Minibinder design against ATP–cobalamin adenosyltransferase

The target is an ATP–cobalamin adenosyltransferase from Sulfolobales, an enzyme that attaches an adenosyl group to cobalamin. The site combines several helices, a short stretch of strand and loops that include the N-terminus.

Target sequence, possibly a single domain: MKWFTGTGDSGKTFVPSEGNVWKYDEVVEALGDLDELNSLLGVVSSLYPEVKEILEEVQNDVFSISSEIAGFDMGFSNTEVEKLEKGIAKLDKELPPLNNFVLPGGSLPASFLHLSRAVCRRAERSVVKLYTQGKAKEVHVKYLNRLSSLLFVLALWVNLKTGHNNVVWKGRAHK

Starting minibinder, 70 residues: QKKVELTEEQKEFIDETAEAIKLALENGNSYKYYIMQFILGIMYIVPFTKEQFEYAKDKFLKIIKEFKNR

Predicted complex (target, then binder):
Amino acid sequence: MKWFTGTGDSGKTFVPSEGNVWKYDEVVEALGDLDELNSLLGVVSSLYPEVKEILEEVQNDVFSISSEIAGFDMGFSNTEVEKLEKGIAKLDKELPPLNNFVLPGGSLPASFLHLSRAVCRRAERSVVKLYTQGKAKEVHVKYLNRLSSLLFVLALWVNLKTGHNNVVWKGRAHK
Amino acid sequence: QKKVELTEEQKEFIDETAEAIKLALENGNSYKYYIMQFILGIMYIVPFTKEQFEYAKDKFLKIIKEFKNR
């Protein structure tokens, strides 16, 4: 396989769902955001292998979403969202109560999980735009919304497991 | 569906992807990486027409469906 052929040097690319489009097309932007998200999850898995299994499952789900946006139906459904919800619940059972807002930080893998959460939210915005145009499914949006919650909870869990304190935002007092 | 004309490079890309999907399924590994690599390949390296893409998509879906119906 060649690693380059000059295809796309004009700033255009073929997307199966869209045809020949400029690389700034909203579909290409969303695919890039999702690719960036998956790349960051790979960084976390490399830094803290104990979360690799859960993150690889997420990476495969994100591949499915990307493939559907590009025009390859993968049968992506609420089943994948439910798996995230169960994962959040399991992690939450191991966490102490959280009484304050948390700043992104702590251990290096937790910090990258918070970065991944932020990138996930940007990818969600890109996919929401496609959804309003009929180019993505509601379940894609729902999954990415839930995924940002999973990444937040997982960051807290990783700090707990590695003996790091979560960084607490010292805003107004809790009631 | 055998009405689609393919170049040798396109045939090779489809066959390599189909084999990778089949091996992933047989070994209990994810095939989804290979679907996305195929899509990236046709976007940037080996251009396809929509008809050629649909032919490849049907082939990959058939492989996946047969394994999921076990």

The binder's second helix lies against target F63, S66, S67 and A70, and its far end makes backbone hydrogen bonds to target T5 and T13. The third helix gathers around target F72, while the first reaches target M1. All structures and changes in binding here come from computation, not experiment. Each design is built on and compared with the reference, the best design so far, which is initially the starting sequence.

The first design combines S30→D, M36→K and F53→A. In the reference, loop residue S30 hydrogen-bonds to target N60, M36 in the second helix rests on target F63 and S66, and F53 in the third meets target P16, G71 and F72. The result is inferior by the score. It cannot be placed reliably on the target, possibly because one hydrophobic contact residue becomes charged and another is cut short.

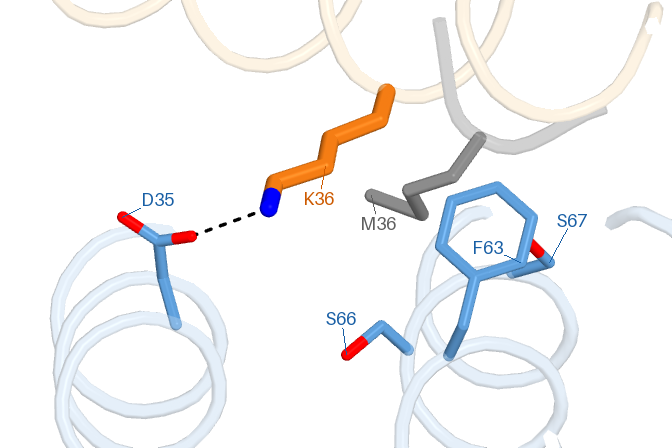
M36→K near target D35, F63, S66 and S67, with the old side chain gray, the new one orange and target residues blue. In every panel, a dashed line is a polar contact in that particular model; the description keeps to bonds found in a majority of the models.

Next come S30→R, F53→I and L61→I, changing the partner of target N60 and two third-helix residues that touch target F72. Together they are predicted to destabilize the complex greatly. The binding position is uncertain, but isoleucine branches close to the backbone and may fit poorly around the target's ring.

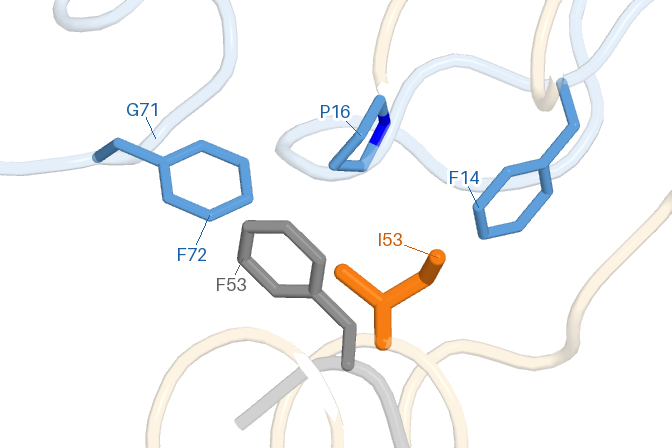
F53→I beside target F14, P16, G71 and F72.

Another design carries Y33→H, I35→T and K50→V. Binder Y33 lies on target F63, I35 contacts target F72 and M74, and K50 grazes target F14 and P16. By the score, it is far inferior. No dependable arrangement emerges; a polar threonine between two nonpolar target side chains is one plausible cost.

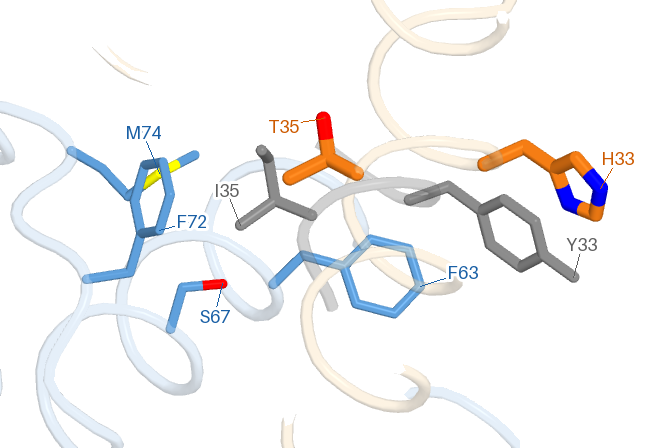
I35→T and Y33→H, overlaid on the reference pose, with target F63, S67, F72 and M74.

Y33→R alone replaces the second-helix tyrosine that lies on target F63. This design is superior by the score and becomes the reference. Arginine keeps the contact, and its long, positively charged side chain may suit the aromatic face of the phenylalanine.

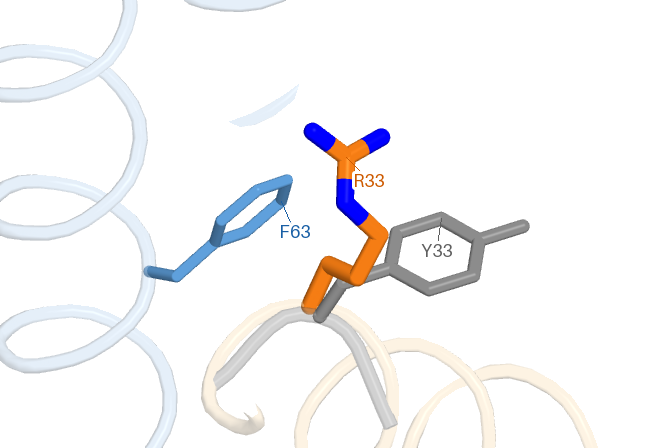
Y33→R next to target F63.

M36→Q and I39→Q alter the middle of the second helix, where M36 meets target F63 and S66 and I39 meets target S67 and A70. The pair is predicted to destabilize the complex severely. The model gives no trustworthy placement, perhaps because two flexible amides are poor substitutes for nonpolar packing here.

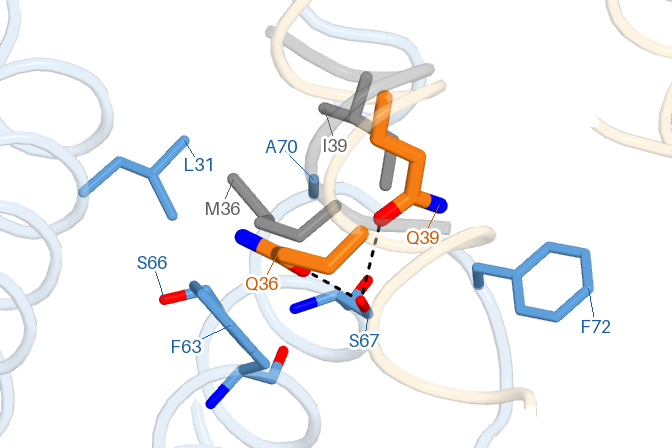
M36→Q and I39→Q among target L31, F63, S66, S67, A70 and F72.

In the binder loop after that helix, P47→A and F48→Y replace a proline resting on target T7 and a phenylalanine that skims target F14. The design is far inferior by the score, and its position is unresolved. Losing proline's rigidity could loosen the nearby backbone hydrogen bonds, though the added hydroxyl may also matter.

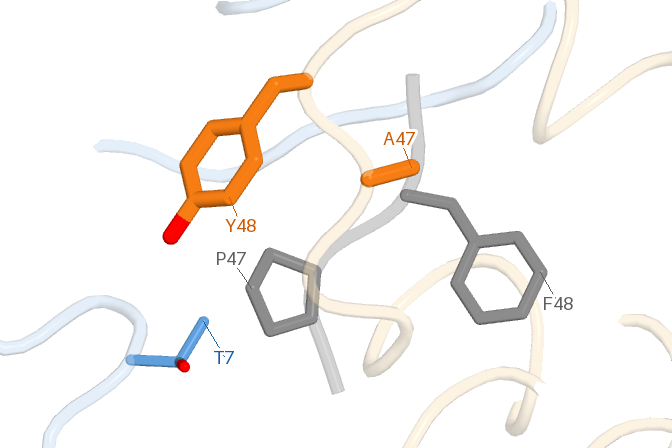
F48→Y and P47→A, superimposed on the reference pose, with target T7.

I35→V shortens the side chain touching target F72 and M74, while F48→M changes the one at the edge of target F14. A large destabilization of the complex is predicted. The new contacts cannot be read with confidence. Valine may underfill its space, and F48, with so little target contact, may chiefly support the binder's own fold.

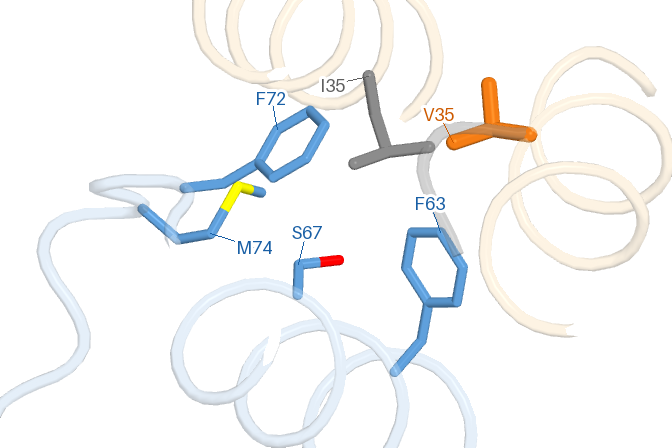
I35→V with target F63, S67, F72 and M74.

The next design joins M36→Y, I45→K and D58→E. Binder M36 sits on target F63 and S66, I45 bonds through its backbone to target T5 and T7, and D58 in the third helix has no lasting target contact. It is far superior by the score, and all three edits enter the reference. Y36 keeps the methionine's contacts and also reaches target L31. K45 retains the backbone bonds, E58 still has no steady partner, and binder Y31 loses its packing against target M74. Better filling by the tyrosine ring is a likely contribution, although no edit is tested alone.

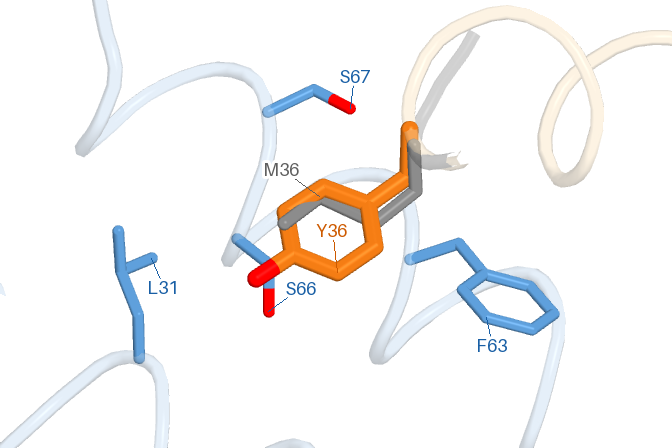
M36→Y alongside target L31, F63, S66 and S67.

K57→W replaces a third-helix lysine that hydrogen-bonds to the backbone of target G71 and leans on target F72. This single edit is predicted to destabilize the complex strongly. Tryptophan touches target F72 and D73, and binder I39 gains contact with F72, but the hydrogen bond disappears. Binder F53 also loses target G71, and binder L61 loses target F72, suggesting that the bulky ring disturbs its neighbours' fit.

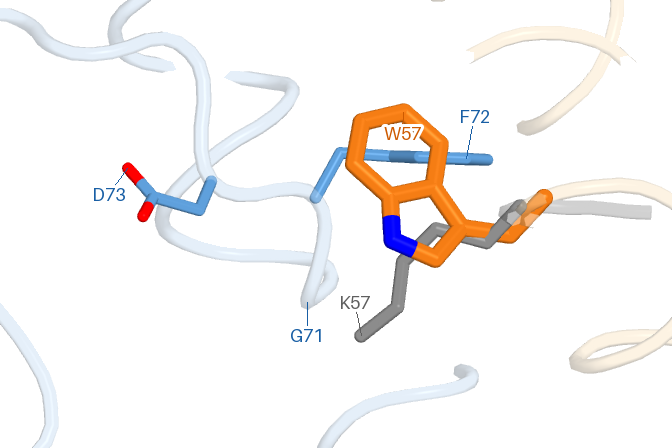
K57→W near target G71, F72 and D73.

K50→R and F53→L also change the third helix. Binder K50 now hydrogen-bonds to the backbone of target P16, and F53 spans target P16, G71 and F72. The score puts this design far below the reference as inferior, and it has no reliable bound arrangement. Like alanine and isoleucine, leucine may fail to bridge the two target loops as the ring does, but accompanying edits cloud each case.

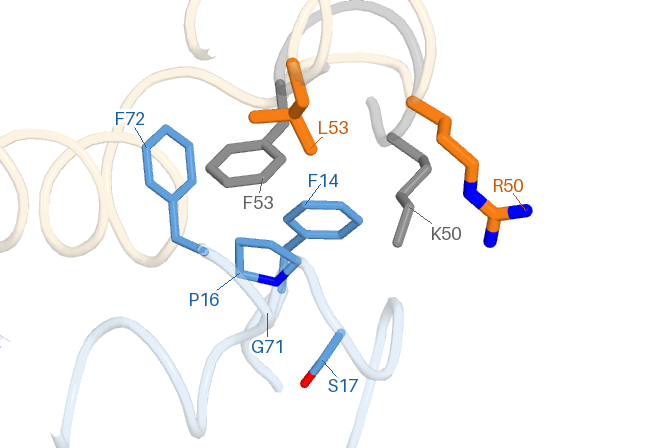
F53→L and K50→R with target F14, P16, S17, G71 and F72.

L40→K changes a second-helix residue with no persistent target contact, and V46→L changes a loop residue touching target M1. The pair is predicted to stabilize the complex, so both are carried forward. L46 stays on target M1, K40 lightly contacts target D35, and binder Y36 gains a hydrogen bond to that aspartate. The new bond, charge attraction and the larger leucine could each contribute.

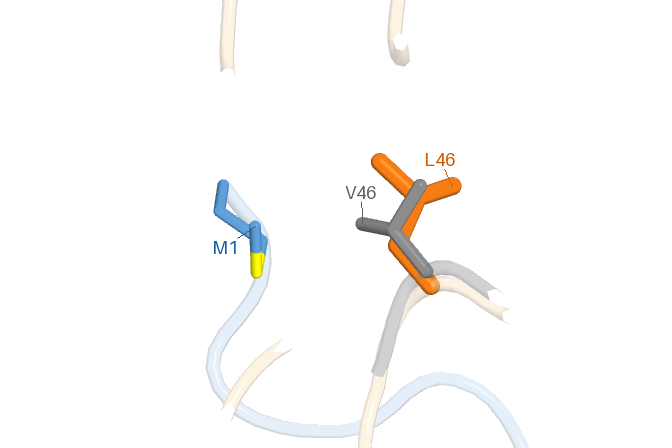
V46→L beside target M1.

In the first helix, F13→E replaces the ring lying against target M1. The outcome is far inferior by the score. Although the model settles on no clear placement, a carboxylate probably suits methionine poorly and may also weaken the binder's core.

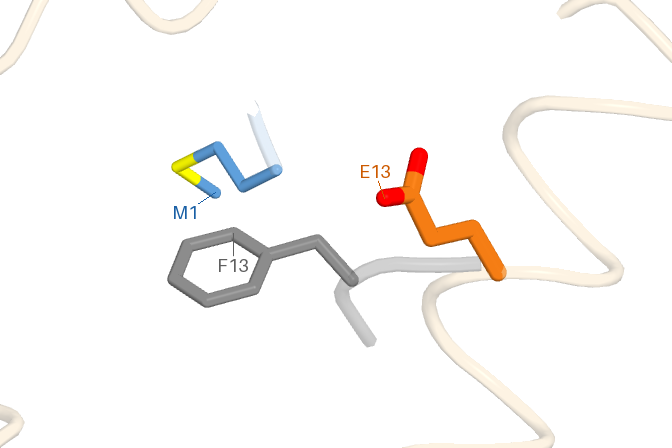
F13→E, laid over the reference pose, with target M1.

S30→Q, I35→L and I39→L come together. Binder S30 bonds to target N60, I35 touches target F72 and M74, and I39 touches target S67 and A70. These edits are predicted to destabilize the complex substantially. Both leucines keep the old contacts, and L39 adds target P16. However, Q30 meets target N60 without a hydrogen bond, and binder K57 loses its bond to target G71. Small changes in shape may shift the binder enough to break these polar links.

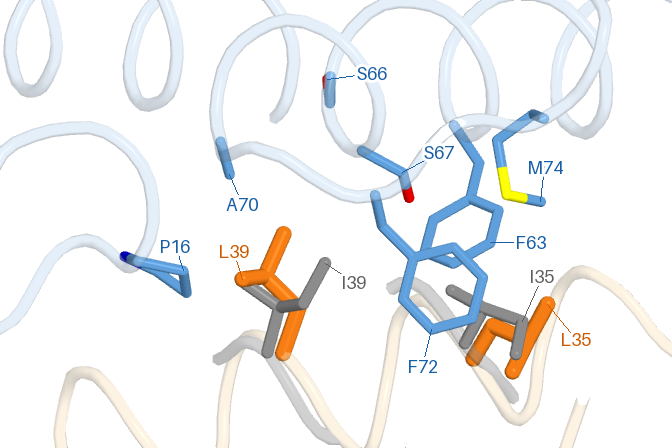
I39→L and I35→L amid target P16, F63, S66, S67, A70, F72 and M74.

Along the second helix, another design makes Y31→G, Y36→W and K45→Y. Binder Y31 brushes target M74, while Y36 bonds to target D35 and contacts target F63 and S66. K45, besides its backbone bonds, lies against target M1 and W3 and hydrogen-bonds to the backbone of target K2. This combination is inferior by the score. W36 contacts target L31, F63 and S66 but lacks the aspartate bond. Y45 keeps the backbone bonds to target T5 and T7, trading its other contacts for target F4. G31 has no stable partner, and binder S30 loses its bond to target N60. The missing hydrogen bonds plausibly outweigh the added aromatic surface.

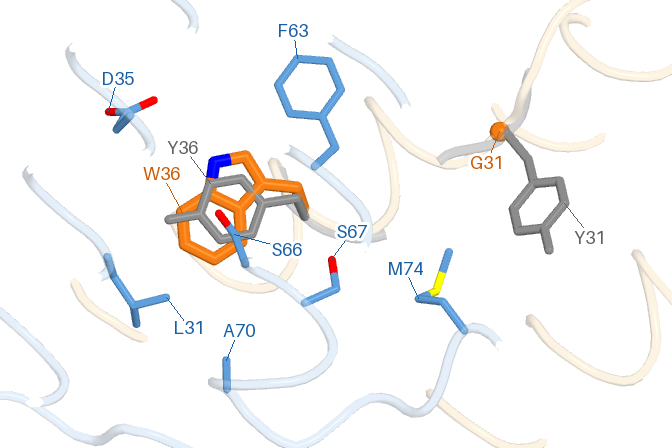
Y36→W and Y31→G with target L31, D35, F63, S66, S67, A70 and M74.

K40→Q, I42→T and L46→S change binder residues that touch target D35, F14 and M1, respectively. The complex is predicted to be greatly destabilized. Q40 gains a hydrogen bond to target D35, but T42 only grazes target F14 and P16, and S46 leaves target M1 for faint contact with target T7. Binder Y44 loses target K23, and K45 loses target K2 and W3. The smaller polar side chains seem to loosen this whole end of the interface.

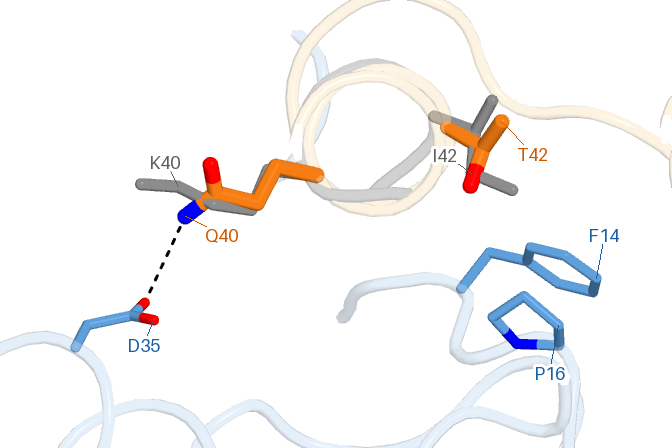
I42→T and K40→Q near target F14, P16 and D35.

The best design overall carries Y33→R, M36→Y, L40→K, I45→K, V46→L and D58→E. It is far superior to the start by the score, and its interface is predicted with confidence.

Final sequence: QKKVELTEEQKEFIDETAEAIKLALENGNSYKRYIYQFIKGIMYKLPFTKEQFEYAKEKFLKIIKEFKNR

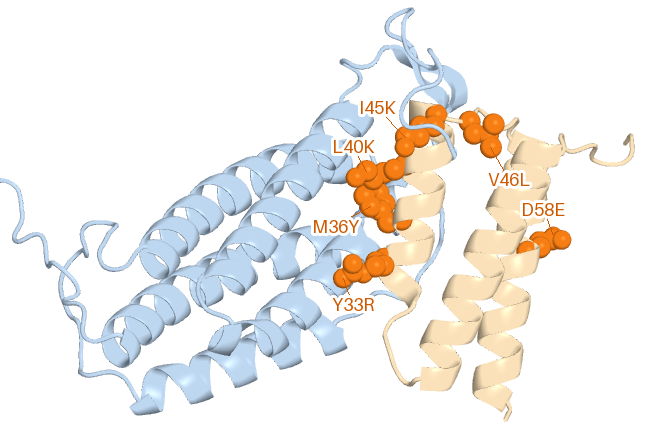
The whole final complex, with the target pale blue, the binder pale orange and side chains that differ from the start as orange spheres.

The predictions favor a closely fitted hydrophobic interface: binder I35, F53, F60 and L61 around target F72, I39 against target S67 and A70, I42 on target F14, and F13 and L46 on target M1. At binder position 33 they favor arginine against target F63, and at 36 a tyrosine, which offers both a ring for packing and a hydroxyl for target D35. Hydrogen bonds complete the fit, from binder S30 to target N60, from binder K45, K50 and K57 to the target backbone, and from the backbone of binder M43 and K45 to target T13, T5 and T7.

The predictions disfavor small or polar replacements at the hydrophobic positions, tryptophan at binder position 57, and the changes tried at binder P47 and F48. Even conservative swaps at binder I35, I39 and F53 appear only in much inferior designs. The evidence is most direct at binder positions 13, 33 and 57, where edits are tested alone; elsewhere it rests on combined edits and modelled contacts.